# Reshaping a minibinder's interface with a STAS domain protein

The target, a STAS domain-containing protein from Planctomycetota (possibly one domain of it): MSETEQTDTRTWQPSDGVLVITLPRHTPNGEALELAGEMAHTQPQRHVIVDFSRTQVMTSSMLSQLMVMERQLDAHDKKLILCSVPDNILRMFTCVGLRSLFLFAENQKAALESLGGARCKTGSV

The starting binder, 79 residues long: QTPYEFYMETIKQFLDLAKNVDTSDLTDDEKKLFEGLKKALEEAAKELEKRGESEEEFRKIIRAFKKKMDKVLEKFQNQ

In silico complex, binder last:
Amino acid sequence: MSETEQTDTRTWQPSDGVLVITLPRHTPNGEALELAGEMAHTQPQRHVIVDFSRTQVMTSSMLSQLMVMERQLDAHDKKLILCSVPDNILRMFTCVGLRSLFLFAENQKAALESLGGARCKTGSV
Amino acid sequence: QTPYEFYMETIKQFLDLAKNVDTSDLTDDEKKLFEGLKKALEEAAKELEKRGESEEEFRKIIRAFKKKMDKVLEKFQNQ
Repeated sequence: MSETEQTDTRTWQPSDGVLVITLPRHTPNGEALELAGEMAHTQPQRHVIVDFSRTQVMTSSMLSQLMVMERQLDAHDKKLILCSVPDNILRMFTCVGLRSLFLFAENQKAALESLGGARCKTGSV
Repeated sequence: QTPYEFYMETIKQFLDLAKNVDTSDLTDDEKKLFEGLKKALEEAAKELEKRGESEEEFRKIIRAFKKKMDKVLEKFQNQ
């Protein structure tokens, strides 16, 4: 009951090369991110989009898992994009000096466009 | 590559990024927190170079750093 509500992680693959993960409201040990990193590492190399729209709490374990995932993806020329990050959490990334380590997008749609379509039209990357 | 080596590379990457962080949007208190974390990370990196050859010492050093990081995160989450 309460455990299911706290660990309701959602994943889907919009294409063969992209994995989207929506974090649960609360994942204090970063377990949702650890599982997602294992999925991205053990299958065909994929870009990963992590959606924070339900996230209210960040822990150091979550941050460490994001850093590990970014390095694993970067080692295979794949991107990690964080999307729908609430303003207070985005300020936290700035304060701890990690904002420039990660790519941010407004939402899942913007993140997907930056991987495929946006570079053809906007020149952003 | 060992877990220790991977974490050391990650810490060094964080330090490099922190050198160029734009803190103009941060309050004075937030800037103090950032500088404190930067110093704590530098100390952790030095301790890992000196004592981090074993997995046990590595875990102790990283655990201590994570506790300090969580205190900072709590302040941001209470806003």

The site on the target is mostly helical. One side runs from a loop at Q56 to T59 into a helix bearing S60, L63, M67, V68 and R71. The other offers the positive charge of R91 and a largely nonpolar patch around M92, C95, V96, G97, L98 and L101.

At the start, the binder's first helix reaches from target R71 across to target L101, its second meets target R91, C95 and V96, and its third lies by target M58, S60 and M92. The structures and binding effects described here may be plausible, but all are computed and none is measured. Each variant is made from the best design so far, the incumbent, and compared with it.

## Variant 1: F14M and K66R

What happens with methionine at binder position 14 and arginine at 66?

Prediction: The modelled interaction gets stronger. In the first helix, F14 lies against target V96, G97 and L98, whereas the flexible M14 keeps L98 and reaches target M67. In the third helix, K66 rests on target S60, while R66 only grazes S60 and S61. Binder F34 also loses its contact with target V96. Neither substitution can be credited alone, and both are carried forward.

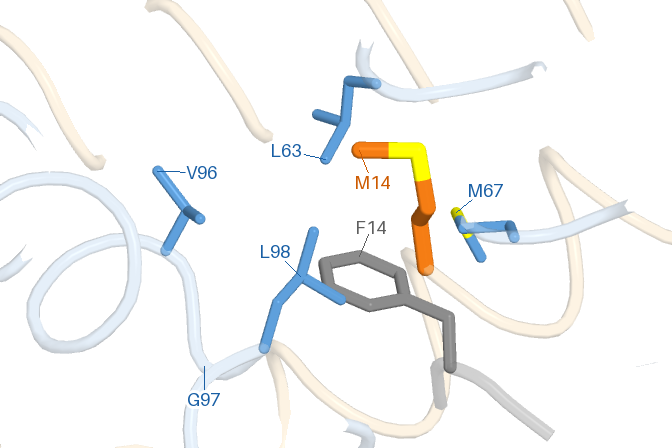
F14M near target M67, V96, G97 and L98, with the old side chain gray, the new one orange and target residues blue. Only one of the repeated predictions is pictured each time, with dashes for its possible hydrogen bonds; the description keeps to bonds found in a majority of the models.

## Variant 2: Q77M

How does methionine compare with glutamine near the end of the binder's third helix?

Prediction: The substitution is expected to be harmless, with no clear gain. Q77 touches target V57 and M58 and hydrogen-bonds to the M58 backbone. Methionine gives up that bond, keeps both neighbours and adds target I89, so nonpolar contact may offset the polar loss. The incumbent keeps Q77.

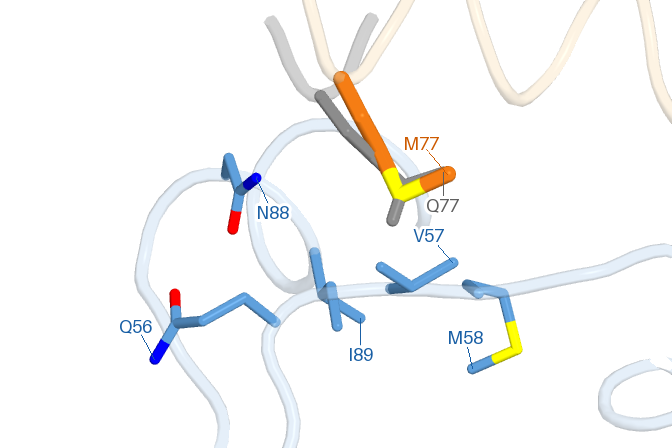
Q77M beside target V57, M58 and I89.

## Variant 3: L17E

What does glutamate do at position 17 of the binder's first helix?

Prediction: It weakens the modelled interaction. L17 brushes target G97, L98 and L101, while E17 settles against G97 and hydrogen-bonds to target S100. That bond may not repay the cost of bringing a negative charge beside a largely nonpolar patch. L17 stays.

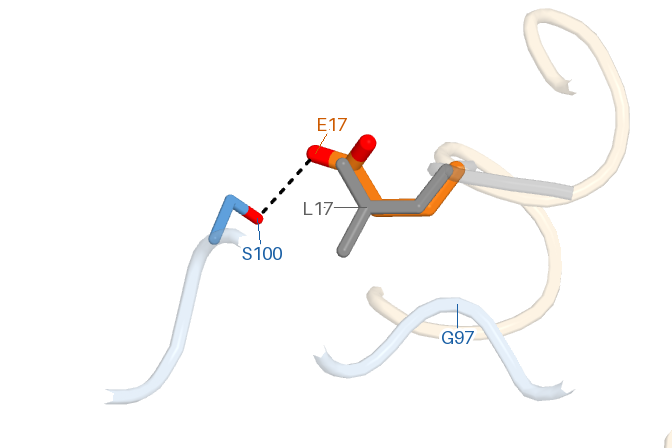
L17E with target G97 and S100, the old binder laid onto the new pose.

## Variant 4: E30F

What follows when an aromatic ring replaces E30 in the binder's second helix?

Prediction: This is predicted to be very harmful. E30 forms a salt bridge with target R91 and lies against target C95. The variant cannot be placed reliably on the target, so its contacts are unknown. Phenylalanine cannot form a salt bridge, which is a likely reason, and the substitution is dropped.

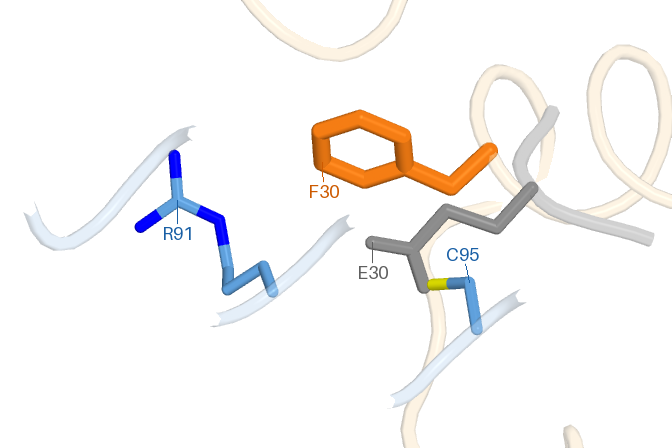
E30F with target R91 and C95.

## Variant 5: F6Y

Does adding a hydroxyl to binder F6 matter?

Prediction: The modelled interaction is about as strong as before. Either ring, early in the first helix, sits against target V68, which suggests that the shared aromatic surface does the work here. Binder T10 gains a contact with target S64 without evident benefit. The incumbent is unchanged.

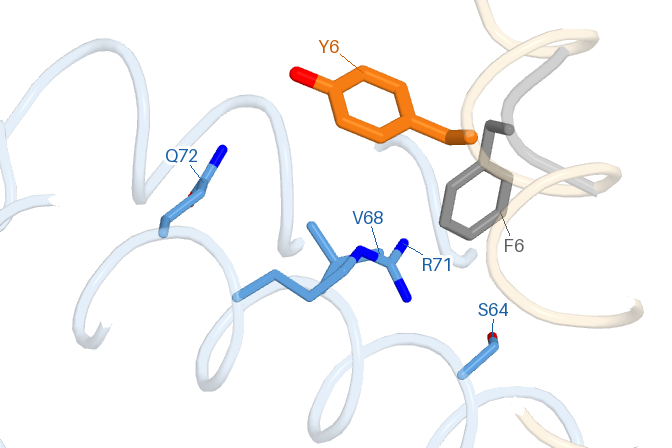
F6Y among target S64, V68, R71 and Q72.

## Variant 6: E30Q

How does the binder respond when E30 becomes its neutral amide, glutamine?

Prediction: The modelled interaction gets far weaker, and no dependable bound arrangement emerges. Glutamine is nearly the size of glutamate and can still form hydrogen bonds, but it lacks the charge that pairs with target R91. This comparison points to charge more clearly than E30F does, because shape hardly changes. E30 is retained.

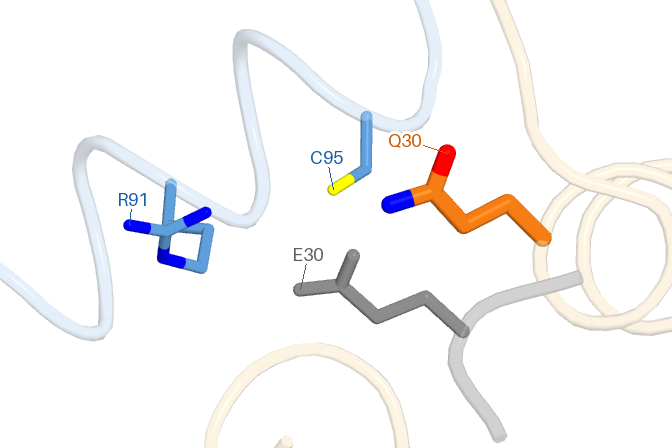
E30Q next to target R91 and C95.

## Variant 7: L17K

What is the effect of lysine at binder position 17?

Prediction: Lysine is predicted to be harmful. The leucine's light contacts with target L98 and L101 disappear, and K17 only skims target G97 and S100. It seems to surrender a little nonpolar contact without finding a partner for its amino group. The incumbent keeps leucine.

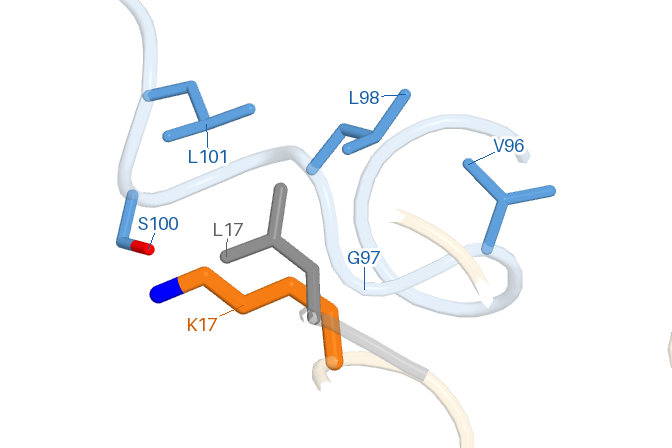
L17K near target G97, L98, S100 and L101.

## Variant 8: L17D

And how does aspartate fare in place of binder L17?

Prediction: The modelled interaction becomes much weaker. Where leucine brushes target G97, L98 and L101, aspartate makes faint contact with G97, S100 and L101. It carries glutamate's charge on a shorter side chain and lacks glutamate's hydrogen bond to target S100, which may explain the larger penalty. It is not kept.

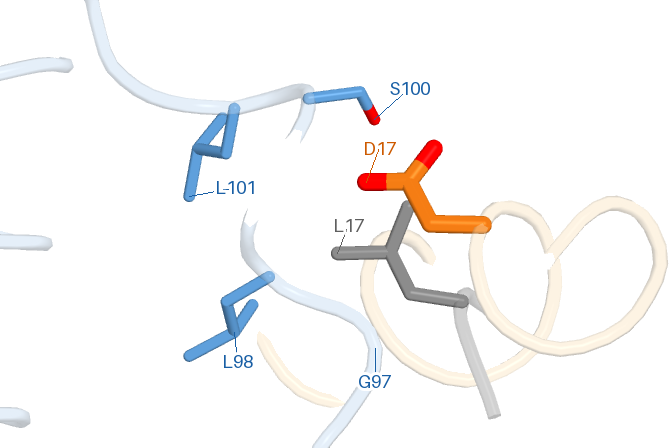
L17D alongside target G97, L98, S100 and L101.

## Variant 9: L26V and R66M

What comes of pairing valine at binder loop position 26 with methionine at 66?

Prediction: Together they weaken the modelled interaction. V26 touches target C95 just as L26 does. M66 sits closer to target S60 and S61 than arginine does, with a backbone hydrogen bond to S60, and binder F34 regains target V96. These added contacts do not explain the decline. Neither substitution goes forward.

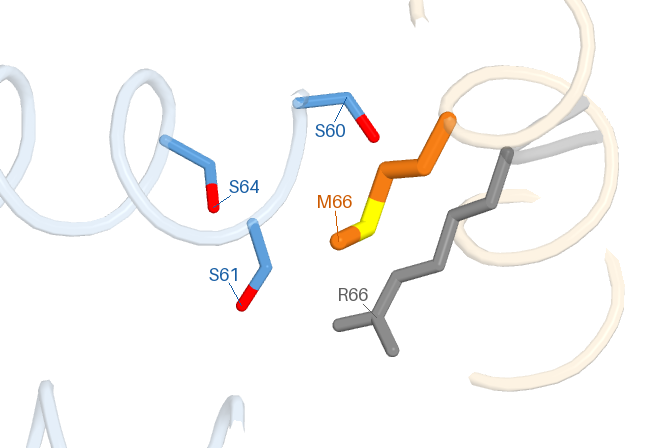
R66M by target S60, S61 and S64.

## Variant 10: L37E

What if L37, in the binder's second helix, becomes glutamate?

Prediction: The change is predicted to be severely harmful. Leucine rests against target V96, a pairing of two nonpolar side chains. The variant yields no trustworthy placement, plausibly because a carboxylate here would have to shed water with no compensating partner. L37 remains.

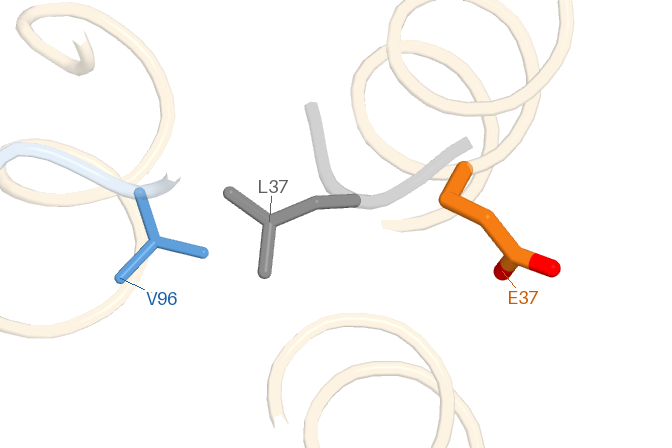
L37E and target V96, the variant laid onto the earlier design's pose.

## Variant 11: F34L

How does leucine compare with phenylalanine at position 34 of the binder's second helix?

Prediction: Leucine is predicted to be helpful. F34 lies against target C95, whereas L34 makes only glancing contact with C95 and V96. Meanwhile, binder V21 gains a contact with target V96. The smaller side chain may let the neighbouring binder loop settle onto the patch, so the benefit could be indirect. F34L joins the incumbent.

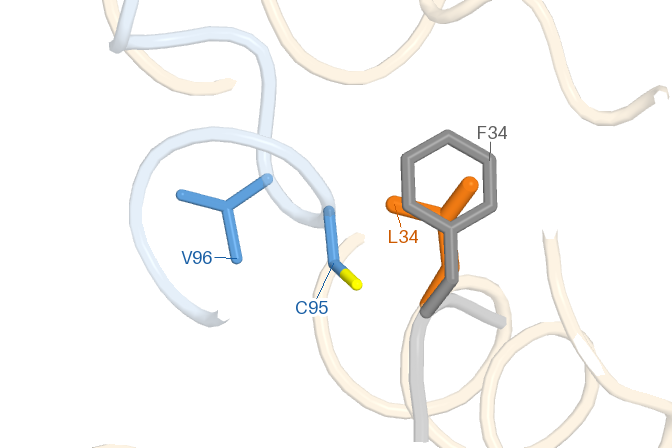
F34L facing target C95 and V96.

## Variant 12: Q13V and V21Y

What results from valine at binder position 13 together with tyrosine at loop position 21?

Prediction: The modelled interaction gets weaker. In the first helix, Q13 contacts target M67, but V13 only grazes target L101. Y21 trades valine's nonpolar contacts with target C95 and V96 for a hydrogen bond to the C95 backbone and contact with target G97. Binder L34 gains target V96 while binder F76 loses it. Either substitution could be responsible, and both are set aside.

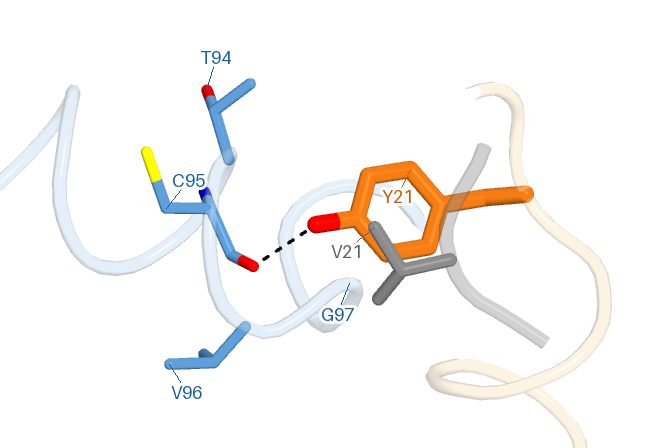
V21Y with target T94, C95, V96 and G97.

## Variant 13: D70Y and Q77A

How does the binder fare with tyrosine at 70 and alanine at 77, both in its third helix?

Prediction: The pair is predicted to be highly harmful. In the incumbent, D70 hydrogen-bonds to the backbone and side chain of target S60. Q77 bonds to the backbone of target M58 and also engages target N88 and I89. The variant has no reliable bound position. Loss of these polar anchors is a reasonable explanation, though tyrosine's bulk could also matter. The incumbent stands.

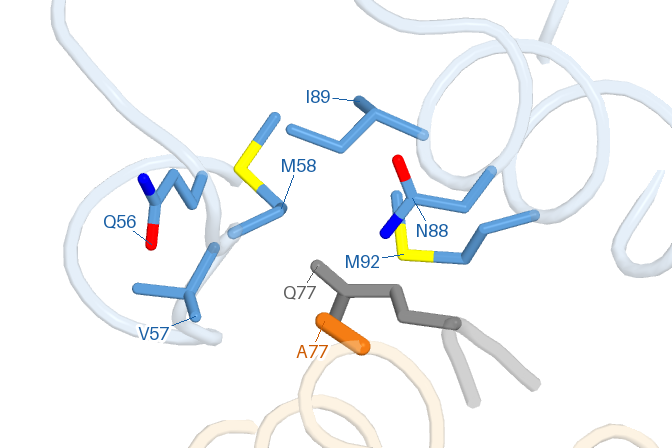
Q77A near target M58, N88, I89 and M92.

## Variant 14: E30D and L73F

What do a shorter acid at binder position 30 and an aromatic ring at 73 do together?

Prediction: The modelled strength stays about level. D30 keeps the salt bridge to target R91 but loses target C95. In the third helix, F73 retains leucine's contacts with target T59, S60 and M92 and adds target L63. A backbone hydrogen bond to target R91 passes from binder D25 to binder F76, and binder Q77 gains contact with target N88. Preserving each position's chemistry seems tolerable, although opposing effects could cancel. Neither substitution is adopted.

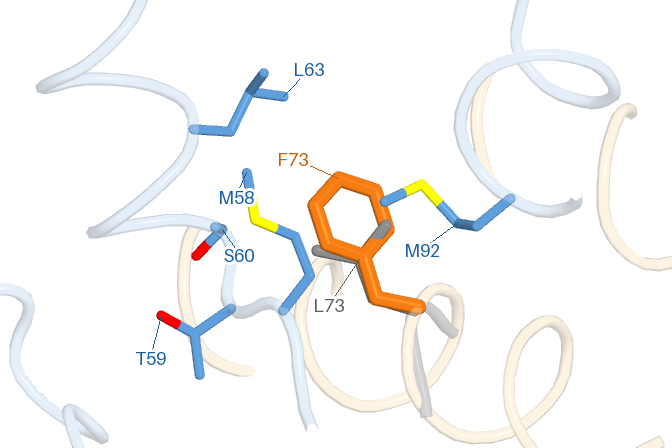
L73F among target T59, S60, L63 and M92.

## Variant 15: R66L and L73E

What happens when the binder's third helix takes leucine at 66 and glutamate at 73?

Prediction: The modelled interaction weakens sharply. R66 has only slight contact with target S60 and S61, while L73 nestles against target T59, S60 and M92. The variant's own contacts cannot be modelled with confidence. A charge facing target M92 is the more obvious suspect, but the pair does not isolate it. Both substitutions are discarded.

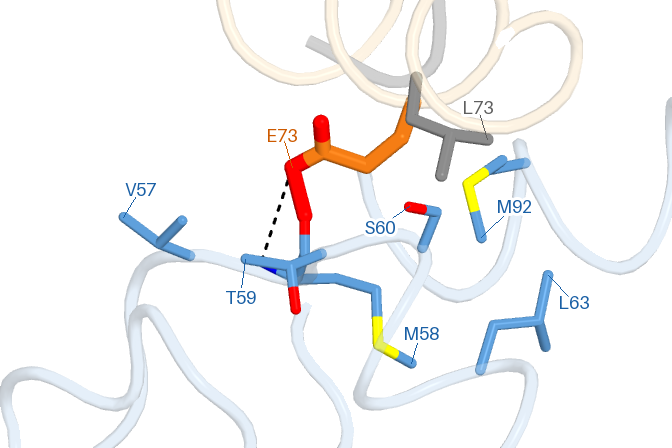
L73E beside target T59, S60, L63 and M92.

## Variant 16: V21Y and D70N

How does tyrosine at binder position 21 combine with asparagine at 70?

Prediction: The combination is expected to be very harmful. Y21 leaves target V96, lies against target T94, C95 and G97, and hydrogen-bonds to the T94 backbone. Binder D25 loses its backbone bond to target R91. N70 preserves the hydrogen bonds to target S60, though a neutral amide may hold them less firmly than aspartate. Loop crowding, lost charge or both could be at work. V21 and D70 stay.

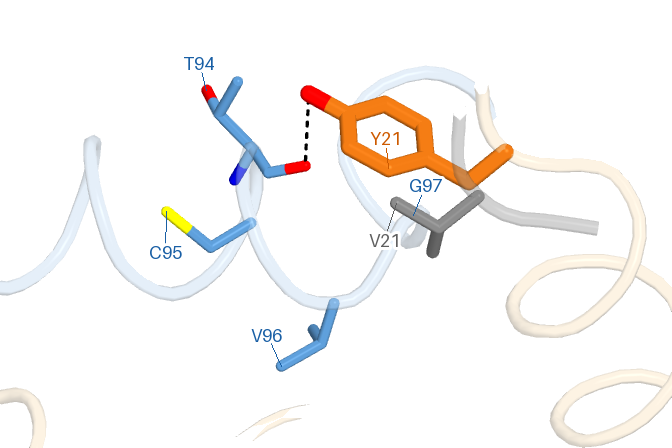
V21Y alongside target T94, C95, V96 and G97.

## Variant 17: L17R

What does arginine do at binder position 17?

Prediction: It makes the modelled interaction stronger. In the current incumbent, L17 rests on target G97 alone. R17 stretches along target G97, L98 and L101 and hydrogen-bonds to the G97 backbone and to target S100. Its long side chain and broad guanidinium tip appear to combine nonpolar contact with hydrogen bonding, as lysine and the acids do not, although those were tried before F34L. L17R is carried forward.

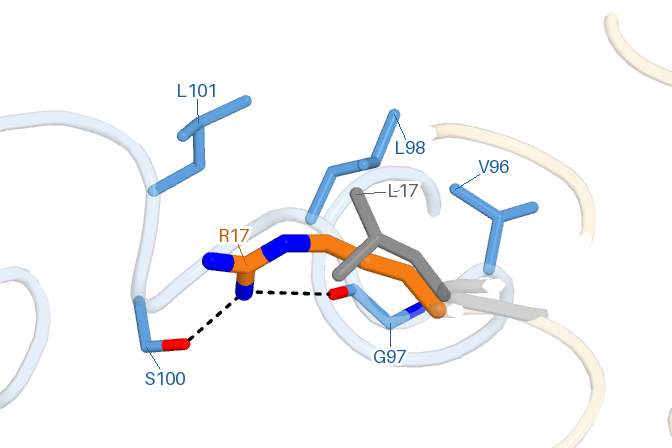
L17R with target G97, L98, S100 and L101.

## Variant 18: V21A

Does trimming binder V21 to alanine make a difference?

Prediction: It is predicted to be harmless, without being helpful. Valine's contacts with target C95 and V96 fade to light touches on these and target G97, and binder R17 loses its bond to the G97 backbone. The contacts do not show what, if anything, compensates. The incumbent keeps V21.

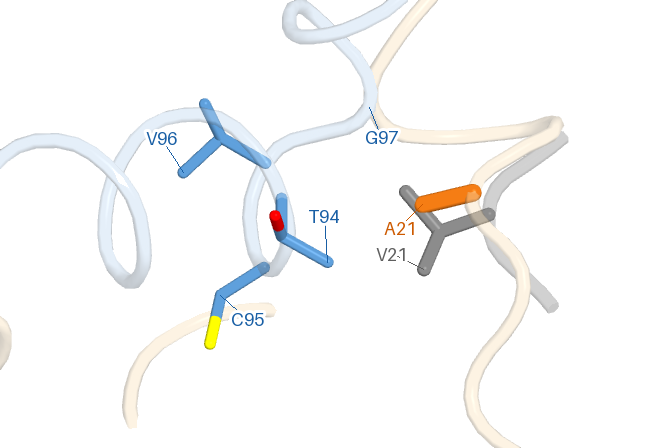
V21A near target C95, V96 and G97.

## Variant 19: T10V and A18N

What follows from valine at 10 and asparagine at 18 in the binder's first helix?

Prediction: The modelled interaction gets weaker. T10 touches target S64 and M67 and hydrogen-bonds to target R71. Valine, similar in shape but without the hydroxyl, keeps only M67. Binder position 18 just grazes target V96 as either residue. The missing hydroxyl is a plausible cause, but A18N may contribute. Neither is kept.

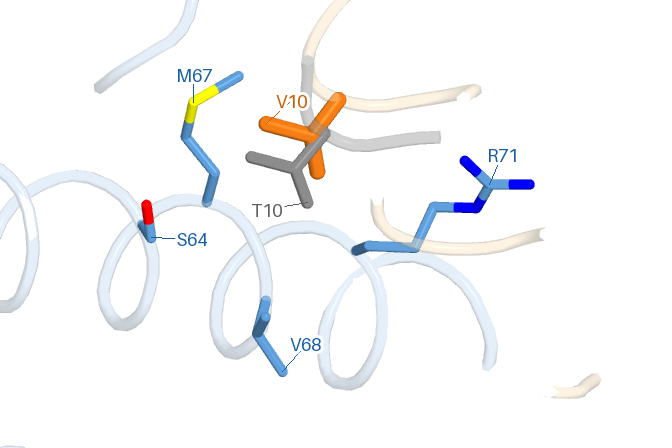
T10V among target S64, M67, V68 and R71.

## The design with F14M, L17R, F34L and K66R

The best design overall is variant 17: QTPYEFYMETIKQMLDRAKNVDTSDLTDDEKKLLEGLKKALEEAAKELEKRGESEEEFRKIIRAFRKKMDKVLEKFQNQ

Its modelled interaction is far stronger than that of the starting binder, and its interface is predicted with confidence.

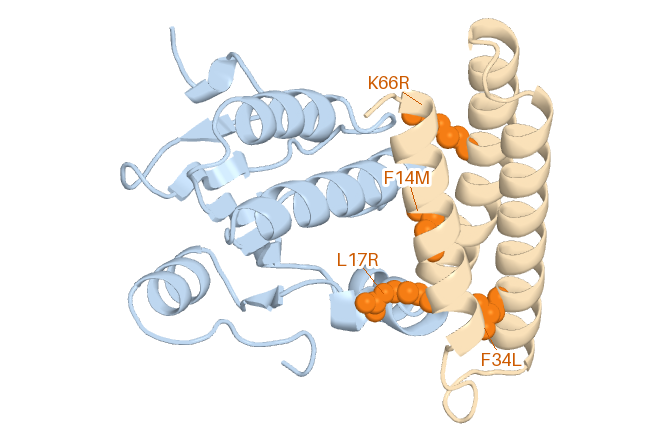
The whole final complex, with the target pale blue, the binder pale orange and the side chains that differ from the start as orange spheres.

## What this target wants from a binder

The predictions favor an acid at binder position 30, opposite target R91. Glutamate serves, aspartate is tolerated alongside L73F, and both uncharged replacements are very harmful. They also favor keeping binder D70 against target S60 and binder T10 near target R71, though that evidence comes from paired substitutions. Binder E9 and Q13 also engage target R71, and binder position 77 accepts glutamine or methionine by target M58.

For nonpolar contact, the predictions favor binder L37 on target V96 and leucine or phenylalanine at binder position 73 by target M92, with binder F76 covering the same patch. At binder position 34, leucine is preferred to phenylalanine, while position 6 takes phenylalanine or tyrosine and position 21 valine or alanine. Binder M14 and R66 are favored as a pair. At binder position 17, arginine does best, lying along the target's leucines while forming hydrogen bonds.

The predictions argue against neutralizing binder position 30, placing an acid at 37, or using an acid or lysine at 17. Glutamate at binder position 73 and tyrosine at 21 also look unfavorable, with less certainty because neither is tried alone.